User: The target is the copper-binding protein (DUF461 domain) from Campylobacter, possibly one domain of it: MKKLFVFFIFLTYCFSGEIEISNVFAKQTMDHKNGAVFMDITNNLEADVKIIGASSSAYEAVELHTHKIMDNMMAMVKINDIDIPKDSTIKLMPKGLHFMLFGAKKEINNNKGIDLTINFNTGKSVTIKNILLFDAKKKLFLEK
The starting antibody Fv, numbered sequentially along each chain, with H: for heavy and L: for light: VH: QVQLVQSGGGLVKPGGSLRLSCAASGFTSSYFTESWIRQAPGKGLEWVSDIDSLFGDMEYADFVKGRLTISRDNVKNSMYLHMNSLRVEDTAVYYCARTEGGNTVWGQGTLVTVSA VL: EIVMTQSPGTLSLSPGETATLSCRASQMVNKLWLAWYQQRRGQAPRLLIYGASYRATDTPDRFRGSGSGTDFILTISRLEPEDFAVYYCQYSLTYPVTFGQGTKLEIK

A model of the two together, with the target as the first chain:
Amino acid sequence: MKKLFVFFIFLTYCFSGEIEISNVFAKQTMDHKNGAVFMDITNNLEADVKIIGASSSAYEAVELHTHKIMDNMMAMVKINDIDIPKDSTIKLMPKGLHFMLFGAKKEINNNKGIDLTINFNTGKSVTIKNILLFDAKKKLFLEK
Amino acid sequence: QVQLVQSGGGLVKPGGSLRLSCAASGFTSSYFTESWIRQAPGKGLEWVSDIDSLFGDMEYADFVKGRLTISRDNVKNSMYLHMNSLRVEDTAVYYCARTEGGNTVWGQGTLVTVSA
Amino acid sequence: EIVMTQSPGTLSLSPGETATLSCRASQMVNKLWLAWYQQRRGQAPRLLIYGASYRATDTPDRFRGSGSGTDFILTISRLEPEDFAVYYCQYSLTYPVTFGQGTKLEIK
Repeated sequence: MKKLFVFFIFLTYCFSGEIEISNVFAKQTMDHKNGAVFMDITNNLEADVKIIGASSSAYEAVELHTHKIMDNMMAMVKINDIDIPKDSTIKLMPKGLHFMLFGAKKEINNNKGIDLTINFNTGKSVTIKNILLFDAKKKLFLEK
Repeated sequence: QVQLVQSGGGLVKPGGSLRLSCAASGFTSSYFTESWIRQAPGKGLEWVSDIDSLFGDMEYADFVKGRLTISRDNVKNSMYLHMNSLRVEDTAVYYCARTEGGNTVWGQGTLVTVSA
Repeated sequence: EIVMTQSPGTLSLSPGETATLSCRASQMVNKLWLAWYQQRRGQAPRLLIYGASYRATDTPDRFRGSGSGTDFILTISRLEPEDFAVYYCQYSLTYPVTFGQGTKLEIK
């Protein structure tokens, strides 16, 4: 299964000197209105690049976010870009850098998942399809 | 004034079960993480489990092995640790904690003793 | 797993002195998720420092955190009797969340 998954990803992006995206997963807020996408991004290009934006057909907006301390309080904040140095891998992870998804246009069909289009400062974009969402609402215990 | 008040705990035999409770009051943020941390007698702090408010994610230390389960009642603003198949090495003071904006508040601790 | 190693294990000092407590991560960490806790005998832990260097509410200014990367320091100036306790560092960005093994600050 892991070998087949790697083959599928590399058939899409398996080229020397390109951006490689792996370990993609997503989460949905408990009210199902918002979400987040996490991934590893490897820059095999000869130059530094930046993610400058993203979009999804399933959501009203997608923003780049990080955590930082503002006014003596840690906050999740919007940022304008994410640097990806040449020959490096960055991790977009919970509590770190990530994509925030705002305003689901309709209830997500998690058999198909969502799409995410990532825009780079090079003028190129990458689209990831069929990103499945973890739905914590189905796993949350409630006490009466 | 923010506060975490713990209850539950006690003495159980190996293989037994307990439910620990942690009631939060005075907190106003909708974005937080609540945690269980334990401390065996004379030992250091050991993270057990987290639950977050935004996604509802639940995370567990490897030693839990599905025996301990975190849950939350949003109406009561209370967190629970459901403890099953308890072992002697689970003997510890169990603390709940809540982190908002980098600030962490701790409950008073609840002793769990697992003894034959 | 990121292992947090504290040194020294025990530090014996007198009131009025300055304590320097070390916490070393097994790999590079994001200091925003590096915290220091104090635990007095018979009490629950209490947050002192978060984000490596930001004092929590009610933390006296004699407590100062610093460091980045793998090496972090808690400095306690002008030690008061209530400062003789056990101190833990914690890293919480990645799972599992880990604590250092503690430094016991005891009165000489």
Every verdict on binding here rests on a predicted interface score, and the structures are computed too; nothing has been measured.
The first mutant carries H:F55Y in CDR-H2, L:Y54K in CDR-L2, and L:S92G and L:L93E in CDR-L3. How does it compare with the start?

Expert: It is far less likely to bind, by the model, so the start remains the current lead. There, H:F55 lies against the target's K27, Q28, T29, G35 and A36, L:Y54 covers I69, and L:L93 rests on K95. L:S92 hydrogen-bonds to K95 through its backbone. The mutant has no reliably modelled placement, so its new contacts can't be read. Swapping an aromatic ring for a charged lysine beside I69 may be costly, but with four substitutions made together, none can be singled out.

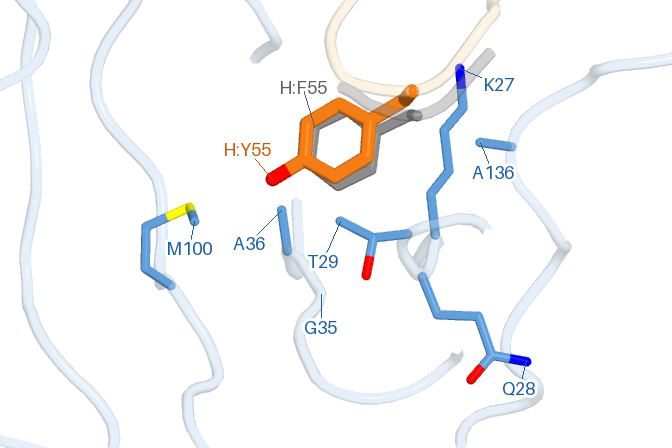
Close-up of H:F55Y near the target's K27, Q28, T29, G35, A36, M100 and A136, with the old side chain gray, the new one orange and the target's residues blue. Only one of the repeated predictions is pictured each time, with dashes for its possible hydrogen bonds; the text goes by what most predictions agree on, which may be fewer bonds.

User: What about H:G56L in CDR-H2 together with L:Y50N, a framework position beside CDR-L2?

Expert: This pair is predicted to be very harmful, and the current lead stays. H:G56 only grazes the target's M30 and A136. L:Y50 does more: its ring packs against I69, and its side chain hydrogen-bonds to the backbone of N72. The model gives no trustworthy position for either new side chain. Asparagine is smaller and lacks the ring, so it probably covers I69 less well, though H:G56L could equally be to blame.

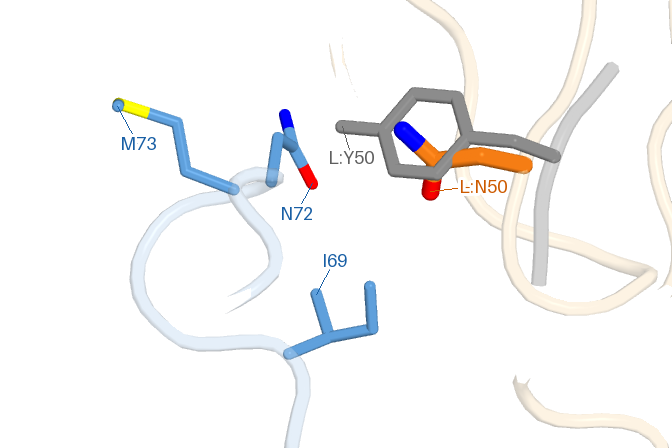
Close-up of L:Y50N near the target's I69, N72 and M73.

User: Next, four substitutions at once: H:T33E in CDR-H1, H:G101K and H:N103M in CDR-H3, and L:T94V in CDR-L3.

Expert: Predicted affinity rises, and this mutant becomes the current lead. H:T33, H:N103 and L:T94 had no steady contact with the target. Now H:E33 forms a salt bridge with the target's K95, a natural match of opposite charges and a likely contributor. H:K101 gains packing on M73 while keeping the backbone-to-backbone hydrogen bond with M74 that H:G101 made. H:M103 just reaches N72, and L:V94 just reaches M93. The gain belongs to the group; the prediction doesn't divide it.

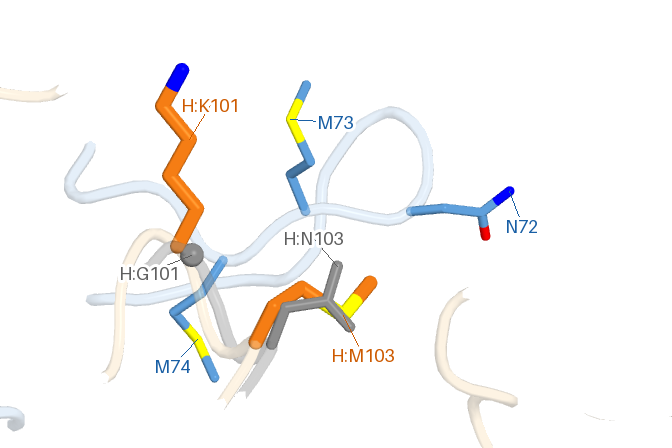
Close-up of H:G101K and H:N103M near the target's N72, M73 and M74.

User: Now a single substitution in CDR-L1: L:L32W.

Expert: By the model, this one is much less likely to bind, and the current lead is kept. L:L32 packs on the target's K68 and I69. Tryptophan is also hydrophobic, but the model can't settle on a dependable pose for it. Its far greater bulk may not fit where leucine does. Since nothing else changes, the predicted loss does trace to this position.

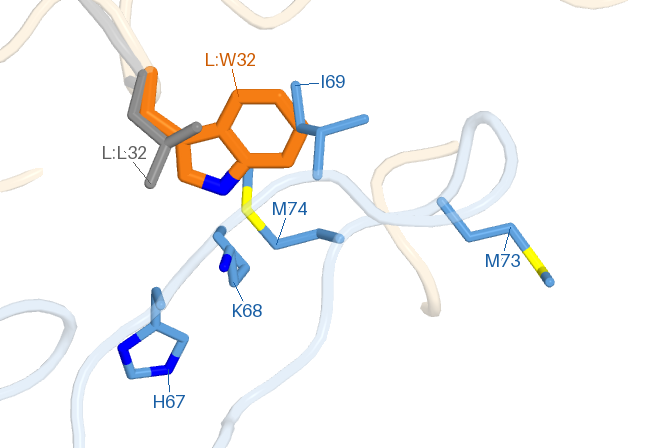
Close-up of L:L32W, with the mutant laid onto the earlier design's pose, near the target's H67, K68, I69, M73 and M74.

User: Staying in the light chain, what do L:K31E in CDR-L1 and L:Y95P in CDR-L3 do together?

Expert: The pair is predicted to improve binding, and it is carried forward as the current lead. The contacts don't say why. L:K31 had no steady contact with the target, and neither does L:E31. L:Y95 had only a light touch on the target's K95, and L:P95 gives up even that. All that can be said is that the modelled interface doesn't depend on the tyrosine here.

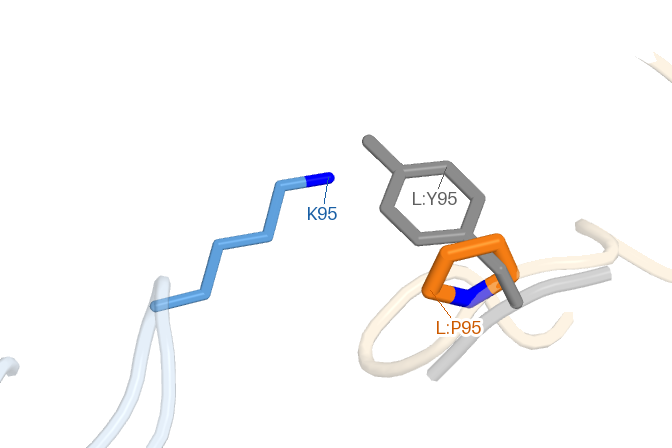
Close-up of L:Y95P near the target's K95.

User: In CDR-H3, how does H:G102P fare?

Expert: The modelled interaction gets much weaker, so the current lead is unchanged. Contacts alone would suggest otherwise: H:G102 merely brushes the target's M74, whereas H:P102 packs on both M73 and M74. Next to it, H:K101 shifts its packing from M73 to M74. Proline is stiffer than glycine, which may disturb the loop, but the listed contacts don't show this. More contact at one residue clearly need not mean a better predicted interface.

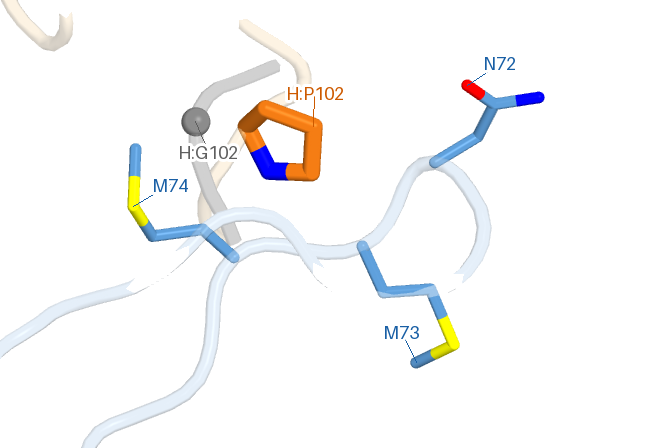
Close-up of H:G102P near the target's N72, M73 and M74.

User: And L:L93M, alone, in CDR-L3?

Expert: It is more likely to bind, by the model, and it becomes the current lead. Both side chains pack on the same two target residues, M93 and K95, so the contacts don't account for the gain. Leucine and methionine are both hydrophobic, which fits the contact being preserved, and this time the improvement can be assigned to one substitution.

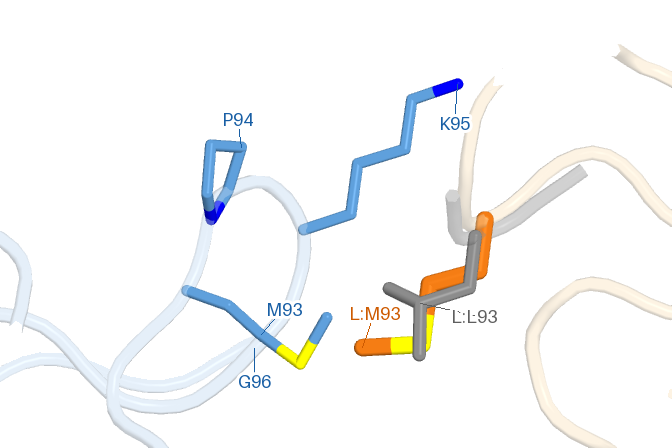
Close-up of L:L93M near the target's M93, P94, K95 and G96.

User: Try H:G56L in CDR-H2 with L:S92T in CDR-L3.

Expert: This mutant is predicted to impair binding, and the current lead stands. H:L56 now packs on the target's M30, where H:G56 had only grazed M30 and A136. However, neighbouring H:L54 loses its backbone-to-backbone hydrogen bond with M30. The larger side chain may be pushing the loop out of place. L:T92 keeps the backbone hydrogen bond to K95 that L:S92 made, so no loss is visible there, though the two substitutions aren't tested apart.

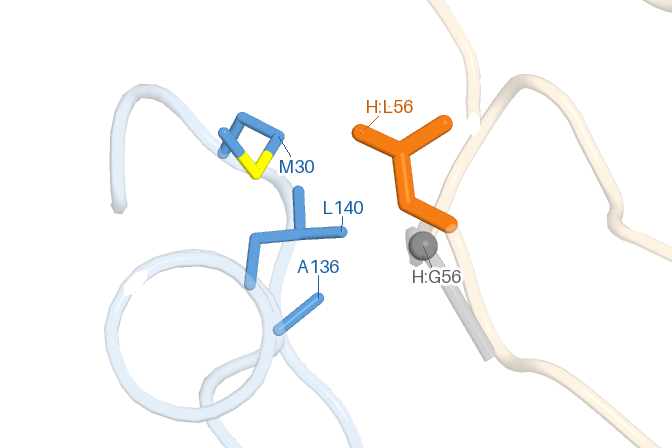
Close-up of H:G56L near the target's M30, A136 and L140.

User: What does H:S30K in CDR-H1 change?

Expert: Almost nothing: it is predicted to be harmless, with no gain to justify replacing the current lead. Neither serine nor lysine has a steady contact with the target here, so the added positive charge appears to have little to act on.

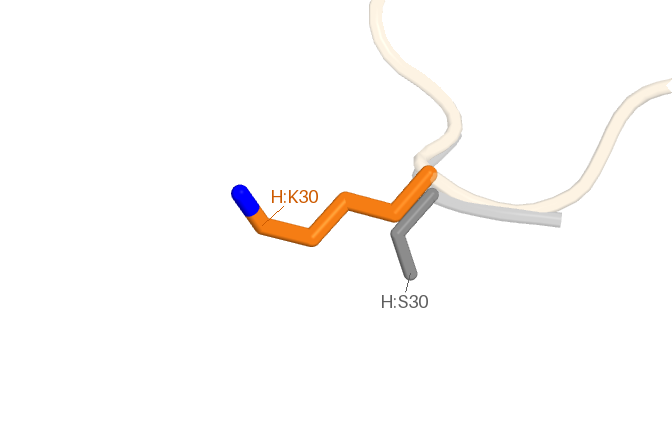
Close-up of H:S30K, where no target residue is close enough to be drawn.

User: Then a pair across both chains: H:F55S in CDR-H2 and L:L32D in CDR-L1.

Expert: Predicted affinity falls sharply, and the current lead holds. H:F55 spreads over the target's K27, Q28, T29, G35 and A36, while L:L32 packs on H67, K68 and I69. Both are replaced by smaller or polar side chains, which probably give up much of that hydrophobic cover. The mutant's own pose is too uncertain to confirm it, and the two effects can't be separated.

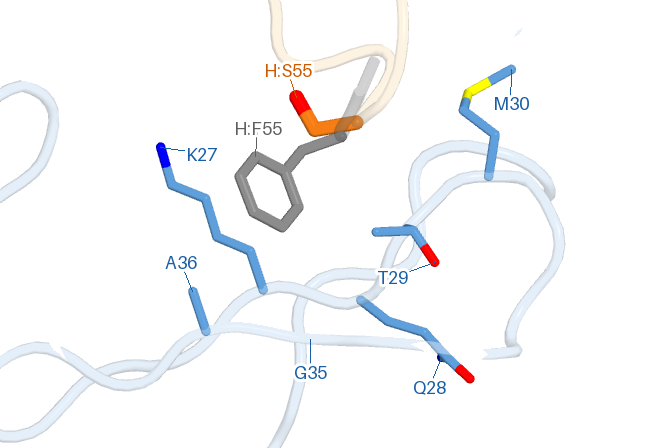
Close-up of H:F55S, with the mutant laid onto the earlier design's pose, near the target's K27, Q28, T29, M30, G35 and A36.

User: How about H:D57S and H:M58K in CDR-H2, with L:N30D and L:E31K in CDR-L1?

Expert: The model sees little difference, so the current lead is retained. H:D57 packs on the target's K27 and forms a salt bridge with it; H:S57 replaces that with a hydrogen bond to K27. The remaining polar link may be enough to soften the loss of charge. H:M58 barely reached K139, and H:K58 only skims L140 and E143. Neither light-chain position has steady contact before or after. Small opposing effects could still be hidden in the group.

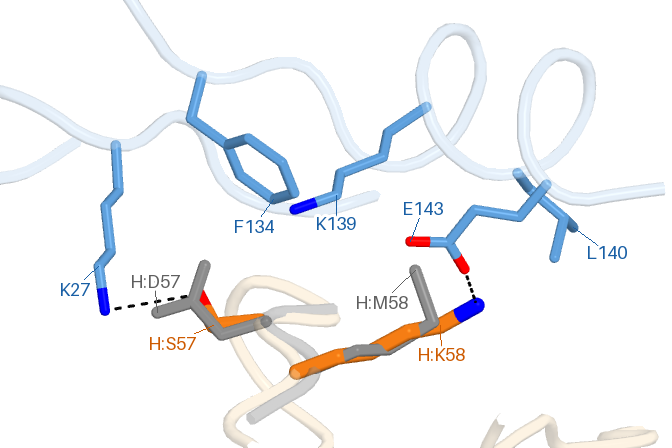
Close-up of H:D57S and H:M58K near the target's K27, F134, K139, L140 and E143.

User: Next come H:G56I in CDR-H2, H:G102T in CDR-H3, and L:L32I and L:W33F in CDR-L1.

Expert: Together they are far less likely to bind, by the model, and the current lead remains. L:W33 packs on the target's H67, M74 and K95, and its side chain hydrogen-bonds to the backbone of K95. Phenylalanine keeps an aromatic ring but can't make that hydrogen bond, a plausible part of the loss. L:L32 packs on H67, K68 and I69, while the two glycines make only slight contact. No new contact is modelled reliably, and the blame can't be divided.

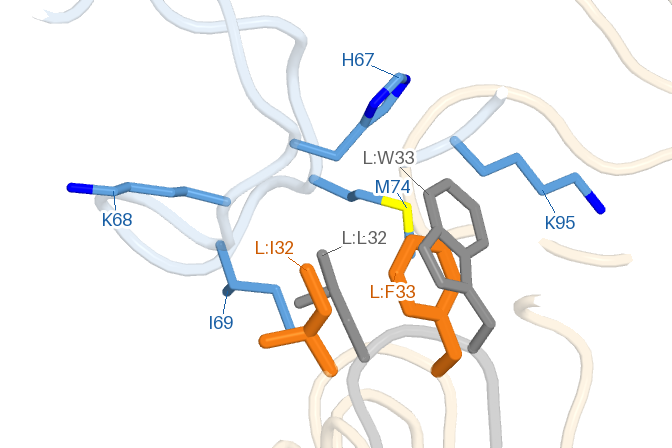
Close-up of L:L32I and L:W33F near the target's H67, K68, I69, M74 and K95.

User: And L:L32S by itself?

Expert: It is predicted to be harmful, though less drastically than the last mutant, and the current lead stays. L:S32 only skims the target's H67, I69 and M74, where leucine packed firmly on H67, K68 and I69. L:Y50 and L:Y54 both pick up packing on N72, but that doesn't make up the difference. A small polar side chain probably covers this patch too thinly.

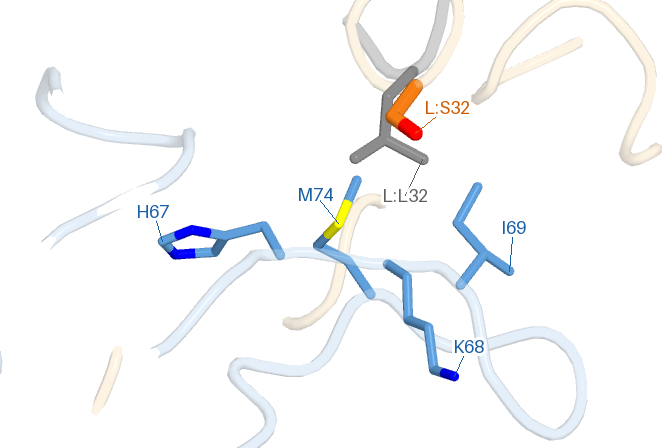
Close-up of L:L32S near the target's H67, K68, I69 and M74.

User: Last, H:F55Y, H:D57S and H:M58K in CDR-H2, with L:Y54F in CDR-L2.

Expert: Predicted affinity is about level, so the current lead is not replaced. H:Y55 still packs on the target's K27, Q28, T29 and A36, losing only G35. H:S57 again exchanges the salt bridge with K27 for a hydrogen bond, and H:K58 loses the faint contact with K139. L:F54 still packs on I69. Keeping an aromatic ring at both H:55 and L:54 probably preserves most of the surface contact.

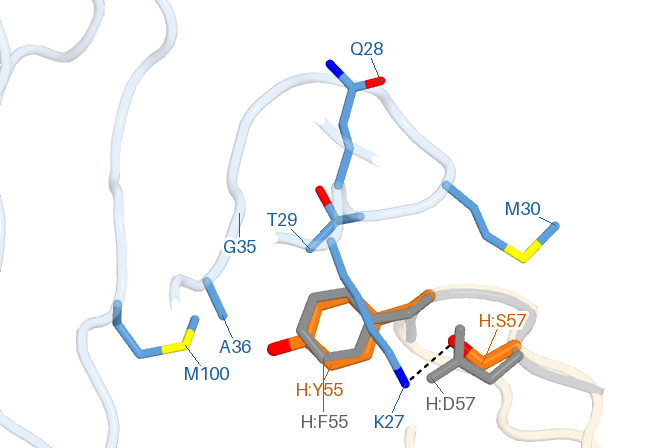
Close-up of H:F55Y and H:D57S near the target's K27, Q28, T29, M30, G35, A36 and M100.

User: Which design finishes as the overall best?

Expert: The one that took up L:L93M. It combines H:T33E, H:G101K, H:N103M, L:K31E, L:L93M, L:T94V and L:Y95P, and is far more likely to bind than the start, by the model.
The final design: VH: QVQLVQSGGGLVKPGGSLRLSCAASGFTSSYFEESWIRQAPGKGLEWVSDIDSLFGDMEYADFVKGRLTISRDNVKNSMYLHMNSLRVEDTAVYYCARTEKGMTVWGQGTLVTVSA VL: EIVMTQSPGTLSLSPGETATLSCRASQMVNELWLAWYQQRRGQAPRLLIYGASYRATDTPDRFRGSGSGTDFILTISRLEPEDFAVYYCQYSMVPPVTFGQGTKLEIK

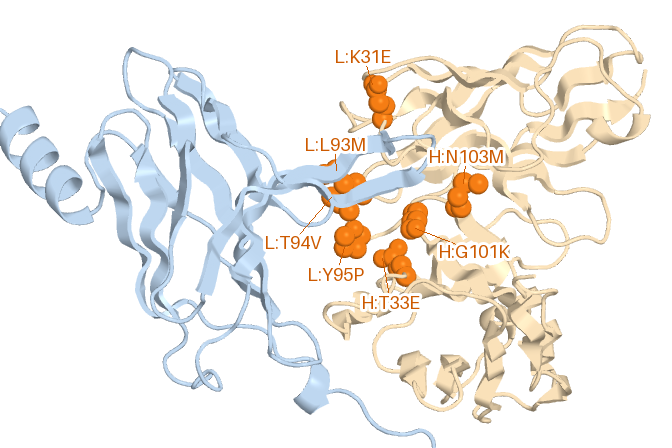
The whole final complex, with the target pale blue, the binder pale orange and the side chains that differ from the start shown as orange spheres.

User: So what does this target want from a binder?

Expert: The predictions favor hydrophobic and aromatic cover, with a few well-placed polar links. The clearest case is L:32, next to the target's H67, K68 and I69: leucine suits it, while tryptophan and serine each do worse alone. At L:93, methionine is favored over leucine beside M93 and K95. H:102 is best left as glycine, since proline alone is strongly unfavorable.

Other lessons are less certain because substitutions came together. An aromatic side chain looks right at H:55, over K27 to A36, and at L:54, over I69; tyrosine and phenylalanine both seem acceptable. Keeping L:Y50 and L:W33 is prudent, as each adds a side-chain hydrogen bond to its packing. The target's lysines invite acids: H:E33 pairs with K95 and H:D57 with K27, though serine at H:57 appears tolerable. H:K101 belongs to a favorable group, without separate proof of its value.

What to avoid, on these predictions, is bulk or polarity at L:32 and proline at H:102. Larger side chains at H:56 are also suspect, having appeared only in unfavorable combinations. H:30 looks free to vary, but offers little to gain.